Interviewer: Which surface of the target, a bacterial cupin type-2 domain-containing protein, does this 74-residue minibinder cover?

Target: MQKSKVLKPNEINWEPHPQLANAKVAYLLSNRDEKVDVTCLLVHLPAGTQVEKHTHENSDDIVYVLKGKGKMWIDQVGDVPMVEGTFIRIPKGVLHQPRHIEEDLIAYDVFYPFLA

Starting binder: MIEEIIKKGKEVLEEFLKKNESDATVEKFDRLTDNGEEYILRFLLYLKKYGEFIFQYVFFDKKTKEIEVREPPI

In silico complex, binder last:
Amino acid sequence: MQKSKVLKPNEINWEPHPQLANAKVAYLLSNRDEKVDVTCLLVHLPAGTQVEKHTHENSDDIVYVLKGKGKMWIDQVGDVPMVEGTFIRIPKGVLHQPRHIEEDLIAYDVFYPFLA
Amino acid sequence: MIEEIIKKGKEVLEEFLKKNESDATVEKFDRLTDNGEEYILRFLLYLKKYGEFIFQYVFFDKKTKEIEVREPPI
Repeated sequence: MQKSKVLKPNEINWEPHPQLANAKVAYLLSNRDEKVDVTCLLVHLPAGTQVEKHTHENSDDIVYVLKGKGKMWIDQVGDVPMVEGTFIRIPKGVLHQPRHIEEDLIAYDVFYPFLA
Repeated sequence: MIEEIIKKGKEVLEEFLKKNESDATVEKFDRLTDNGEEYILRFLLYLKKYGEFIFQYVFFDKKTKEIEVREPPI
């Protein structure tokens, strides 16, 4: 039986992004820590962050932008704005790239099945 | 031995691609970075579906010797 999880704002643990030197992530719910089938995290991309094109081969990438300004390039869609309130679902295997991060971007990011 | 770690990393990456039915091919090993706790292996992949090259990262845990493909959040 899985336990309920509550994180107060001061309990959110920001750690370095695994690949981007100045970026950060905060894992809210994960397979790594709770053995659940989903990853829920916050991501912080400082303005000017460069992100390589990539895929998630086993996970949908679901993004909800909380703050900031940038673009998400998605194969067959092109650049879409990332501004407060933007919702993006990127299916597994779809090539994409965060681009043109003009203001520090903070997003709630969900991977199903889990990424970590 | 670093060469063996790279070889095992490539094998794990190829299995990951096969398991996920990806048409990508591992073209070359690009570099190793040491963050103190893990070796981070960067491989160049060719994505046939897109006609594009990308970097893929494979992590080797120095303590457990476990190898894991990790894709970036967002």

Designer: It covers several loops and a pocket lined by strands. The binder's tail, Arg70 to Ile74, runs past target Gln19 and His56 and ends against Val43, Leu45 and Pro98. Its third strand meets target Glu52 and Lys53, and its first helix rests on target Glu57 and Asn58. All structures and outcomes here are computed predictions, untested by experiment.

Interviewer: The first round is P73I. Binder Pro73 lies against target His17, Pro18, Val25, Leu41, Phe111 and Leu115. Does the substitution make a weaker binder?

Designer: No, predicted binding is about unchanged. Ile73 keeps only the Leu115 packing, but its backbone hydrogen-bonds to target His17 and Gln19, which may compensate. The starting design remains the parent, the one we build on.

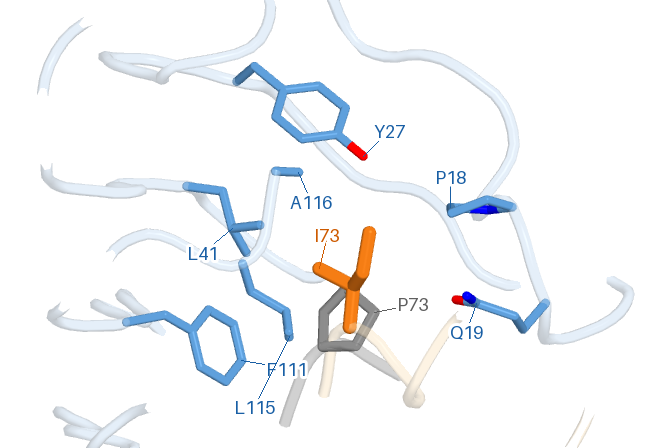
P73I near target Pro18, Gln19 and Leu115, with the old side chain gray, the new one orange and target residues blue. The close-ups each come from a single predicted structure, whose polar contacts are dashed; the discussion ignores those that don't recur across predictions.

Interviewer: P72M+P73I also replaces binder Pro72, which touches target Gln19 and His54 and bonds through its backbone to His56. Is binding better, or not?

Designer: Better, the prediction says, and this becomes the parent. Met72 keeps those contacts and adds target Leu20 and Val51. Since P73I alone is neutral, methionine's reach toward these nonpolar residues probably helps, though the substitutions may cooperate.

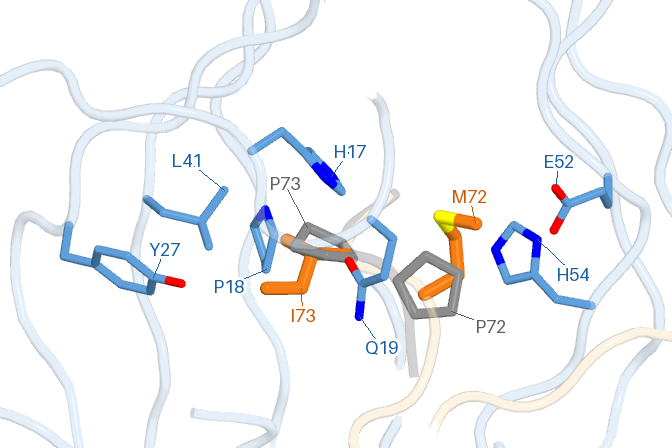
P72M+P73I among target His17, Pro18, Gln19, Leu41 and His54.

Interviewer: I need a binder at least as good as the parent. Does M72H, replacing the methionine against target Gln19, Leu20, Val51 and His54, clear that bar?

Designer: Yes, it is predicted to match the parent, which stays. His72 loses Val51 but retains the others, suggesting that this contact is dispensable.

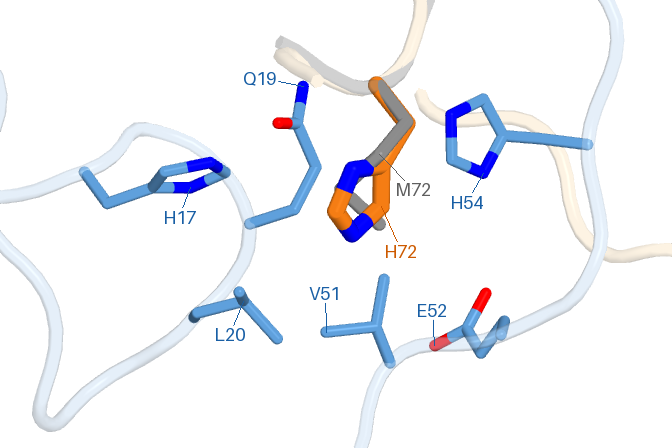
M72H beside target Gln19, Leu20, Val51 and His54.

Interviewer: I54M+M72Q changes that same methionine and binder Ile54, which leans on target Lys53. Would it strengthen the grip?

Designer: No, it weakens the modelled grip. Met54 shifts to target His54, while Gln72 loses target Gln19. Either could be responsible, and this round cannot separate them.

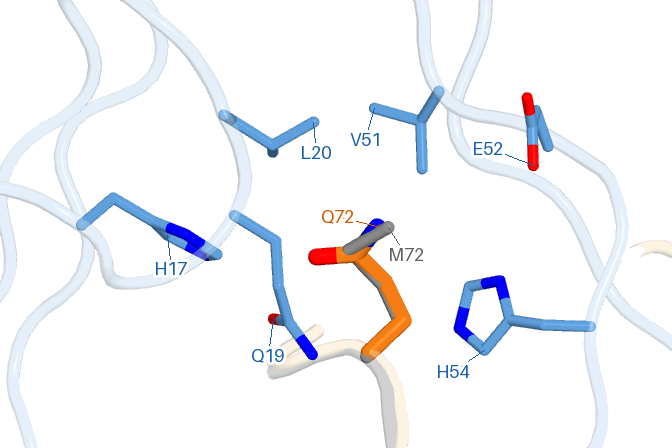
M72Q with target Gln19, Leu20, Val51 and His54.

Interviewer: In the parent's first helix, Asn20 touches target Glu57. Does N20M weaken binding?

Designer: No, it is predicted to strengthen it, and is carried forward. Met20 lies against both target Glu57 and Asn58. A longer, flexible side chain may cover this loop better, since even polar residues have carbon atoms to pack against.

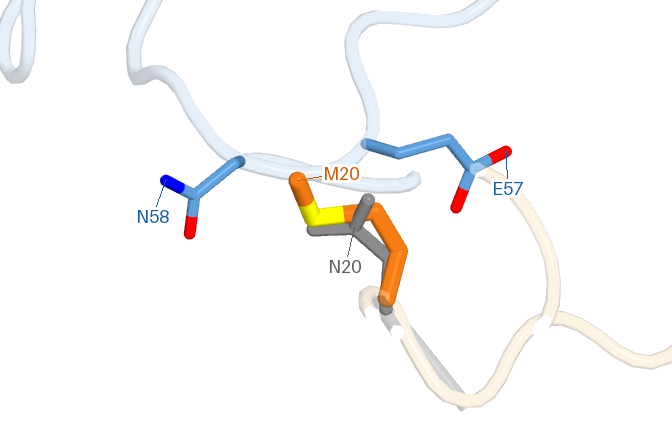
N20M next to target Glu57 and Asn58.

Interviewer: Phe16, on the same binder helix, also meets target Glu57. Is binding better after F16W, or not?

Designer: Better, yes, as computed, so Trp16 joins the parent. Its larger ring plausibly covers Glu57 more fully. Elsewhere, binder Phe55 gains target Glu52 and binder Phe59 gains target Gln19, while Met20 loses target Asn58, so a small shift of the binder may contribute.

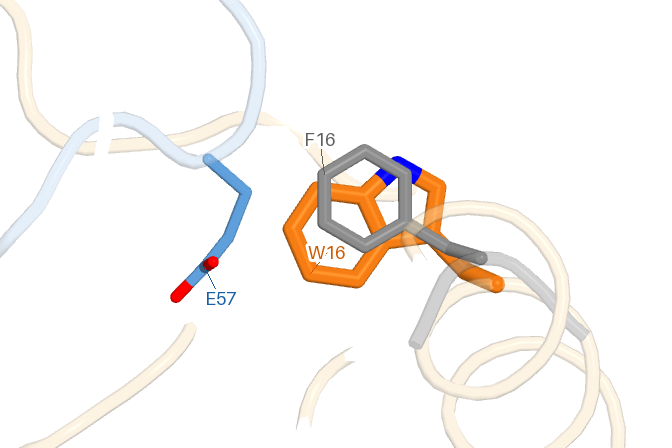
F16W alongside target Glu57.

Interviewer: F59G removes the binder ring resting on target Pro18 and Gln19. Is that variant at least as good as the parent?

Designer: No, its predicted binding falls short. Gly59 makes no lasting contact with the target, and binder Arg70 loses its backbone hydrogen bond to Gln19. The ring probably supports this loop, and glycine may also loosen the binder's strand.

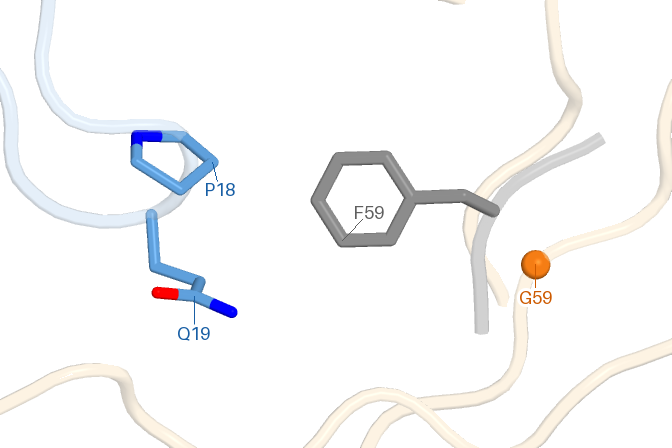
F59G opposite target Pro18 and Gln19.

Interviewer: Binder Ser22, in a loop, only grazes target Glu57. Would S22K tighten the hold?

Designer: No, the predicted hold is weaker. Lys22 forms a salt bridge with Glu57 and a hydrogen bond to target Thr55, but binder Trp16 loses Glu57 and binder Ile74 loses target Pro98. The new charge pair may displace more valuable packing.

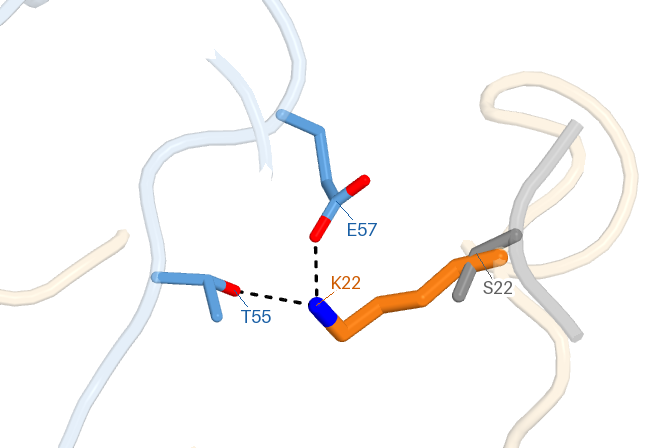
S22K near target Thr55 and Glu57.

Interviewer: Phe55, on the binder's third strand, sits against target Glu52. Does F55Y make a weaker binder?

Designer: No, computed binding is essentially unchanged, and the parent stays. Tyr55 meets the same residue, and its hydroxyl appears to add nothing useful.

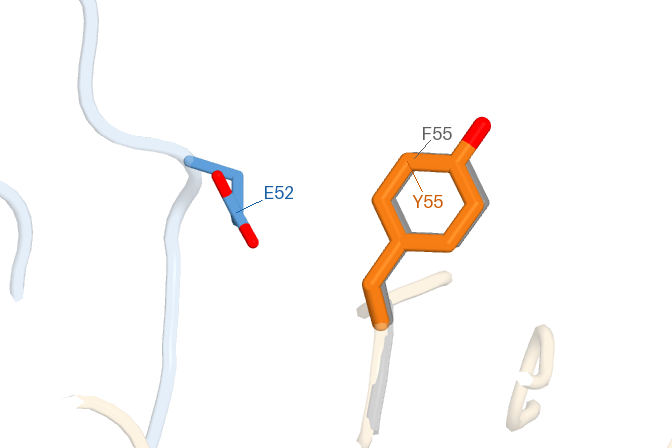
F55Y beside target Glu52.

Interviewer: K8R+F55Y pairs that substitution with one at binder Lys8, a helix residue with no stable target contact. Is binding better, or not?

Designer: Not better; the prediction is about the same. Arg8 also stays off the target and Tyr55 still meets target Glu52, so these conservative changes seem to matter little.

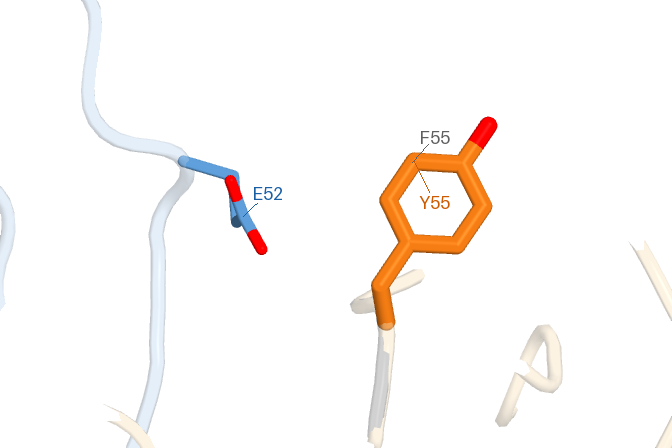
F55Y, one of the paired substitutions, with target Glu52.

Interviewer: Leu47, on the binder's second strand, just brushes target Thr55 and Leu95. Does L47R meet the parent's standard?

Designer: No, it is predicted to fall short. Arg47 gains a hydrogen bond to Thr55 and a salt bridge with target Glu57, so the contacts don't explain the decline. The cost of stripping water from a charged group is one possibility.

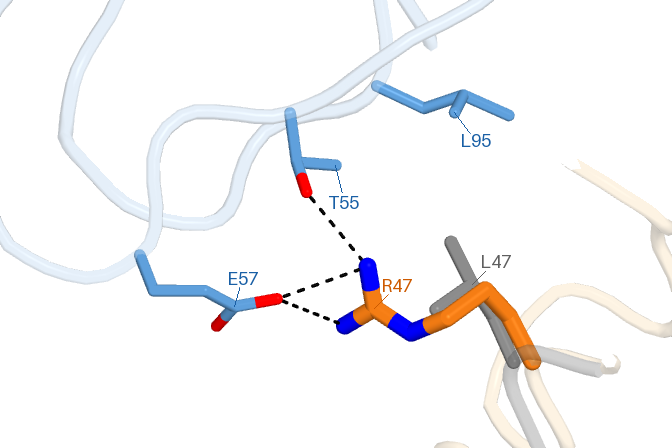
L47R among target Thr55, Glu57 and Leu95.

Interviewer: The binder's own Glu52 forms a salt bridge with target Lys53 and touches target Leu95. Would E52D strengthen the grip?

Designer: No, modelled binding stays roughly where it is, and glutamate is kept. The shorter Asp52 loses Leu95 but preserves the salt bridge, which may be the more useful interaction.

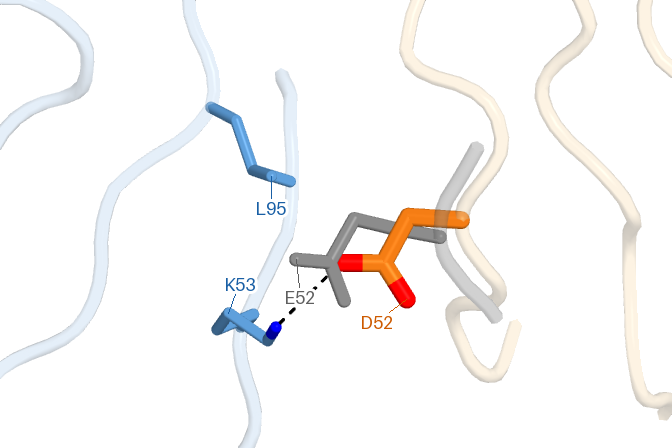
E52D near target Lys53 and Leu95.

Interviewer: Next is M20F+E71D. Binder Met20 touches target Glu57. Binder Glu71 lies against target His56 and Leu115, bonds through its backbone to Gln19, and hydrogen-bonds to the backbone of Glu57 despite their like charges. Does the pair weaken binding?

Designer: Yes, predicted binding is weaker. Phe20 touches target Glu57 and Asn58, and Asp71 keeps the bonds and packing without the close like charge. These contacts don't account for the loss, and neither substitution can be singled out.

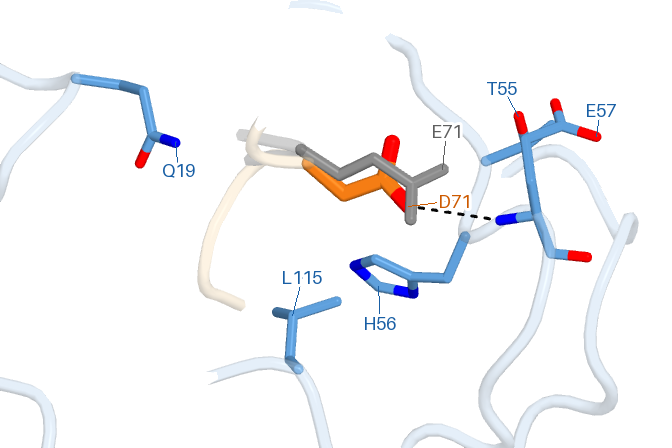
E71D with target Gln19, His56, Glu57 and Leu115.

Interviewer: What about M72Q alone, replacing the binder methionine that spans target Gln19, Leu20, Val51 and His54? Better, or not?

Designer: Not better. It's computed to be worse. Gln72 again loses Gln19, as does binder Phe59. Methionine and histidine each touch both Gln19 and Leu20, whereas proline and glutamine miss one, so bridging them may be what counts.

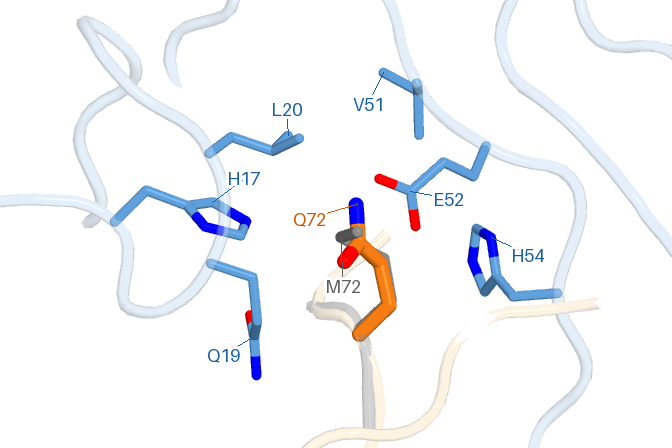
M72Q alone, beside target Gln19, Leu20, Val51 and His54.

Interviewer: M20Q+K49A replaces binder Met20, against target Glu57, and binder Lys49, a loop residue skimming target Gly93. Does it at least equal the parent?

Designer: No, expected binding falls short. Gln20 still touches Glu57 and hydrogen-bonds to target Asn58, while Ala49 has no persistent contact. A polar amide may suit position 20 less well, as asparagine suggests, but the two effects aren't separated.

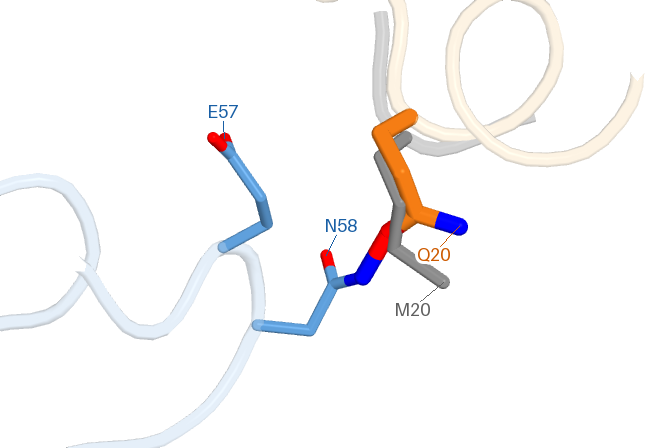
M20Q next to target Glu57 and Asn58.

Interviewer: I40N+K49S changes that same lysine and binder Ile40, a second-strand residue scarcely reaching target Pro18. Would it strengthen the hold?

Designer: No, predicted binding hardly moves, and the parent stays. Asn40 remains marginal and Ser49 has no settled contact. Both positions are probably tolerant because they lie at the rim.

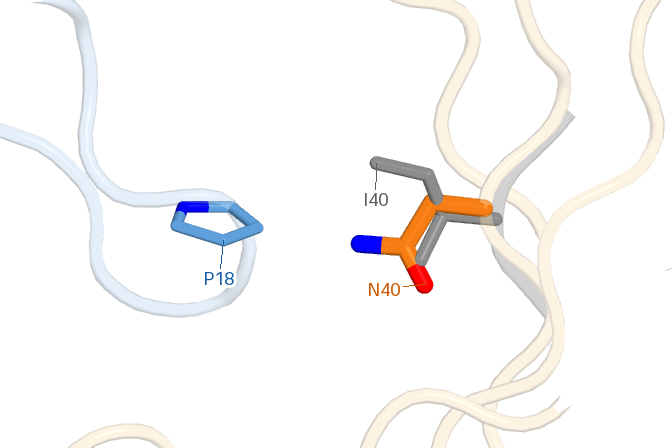
I40N near target Pro18.

Interviewer: E71L replaces the binder glutamate that contacts target Gln19, His56, Glu57 and Leu115. Does it make a weaker binder?

Designer: Yes, far weaker in the prediction. Leu71 retains only Leu115, and binder Trp16, Glu52 and Phe59 lose contacts too. Leucine's side chain cannot accept a hydrogen bond from the target backbone, and that bond may position the tail and much else.

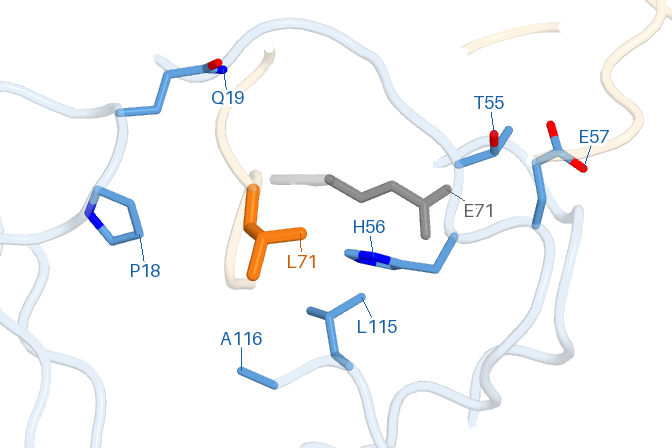
E71L among target Gln19, His56, Glu57 and Leu115.

Interviewer: M20N+E71M changes that glutamate and returns binder Met20, against target Glu57, to asparagine. Is binding better, or not?

Designer: Not better. It's predicted to be far worse. Asn20 trades Glu57 for a hydrogen bond to target Asn58. Met71 keeps target Gln19, His56 and Leu115 but, like leucine, loses the bond to the Glu57 backbone. Both substitutions probably contribute.

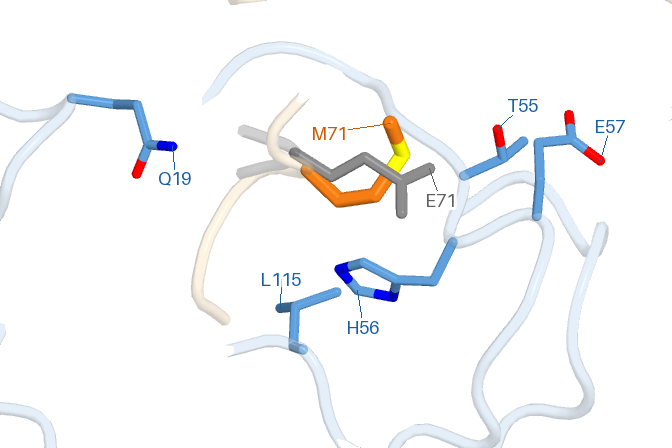
E71M with target Gln19, His56, Glu57 and Leu115.

Interviewer: Which design comes out best overall?

Designer: The one carrying F16W+N20M+P72M+P73I. It is predicted to bind far better than the start, with a confidently modelled interface.

Final binder: MIEEIIKKGKEVLEEWLKKMESDATVEKFDRLTDNGEEYILRFLLYLKKYGEFIFQYVFFDKKTKEIEVREMII

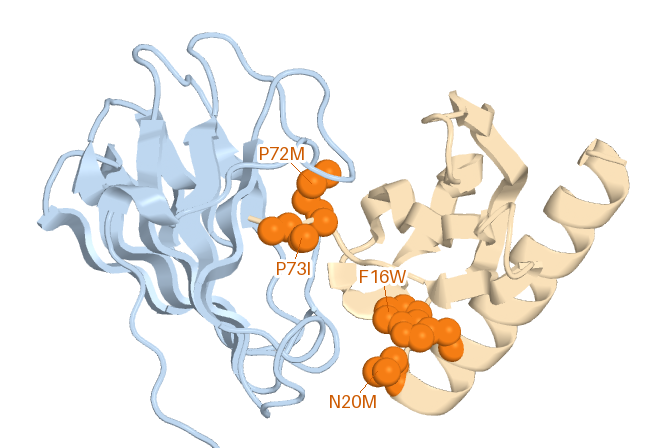
The whole final complex, with the target pale blue, the binder pale orange and side chains that differ from the start as orange spheres.

Interviewer: So what does this target want from a binder?

Designer: The predictions favor a tail held by backbone hydrogen bonds, with packing on either side. At binder position 71 they favor glutamate, apparently for its bond to the backbone of target Glu57. Position 72 suits methionine or histidine, spanning target Gln19 and Leu20. On the helix, tryptophan at 16 and methionine at 20 cover target Glu57, and on the third strand, phenylalanine at 59 covers target Pro18 and Gln19.

Binder Ile74 occupies the pocket, Tyr50 meets target Asp75 and Leu95, and Tyr57 bonds to target Glu52, though no round tests these three. Binder positions 52 and 55 tolerate close relatives.

The predictions disfavor nonpolar side chains at 71, glutamine at 72, glycine at 59, and positive charges reaching for target Glu57 from 22 or 47. Around that glutamate, they favor broad packing and a bond to its backbone over an added salt bridge.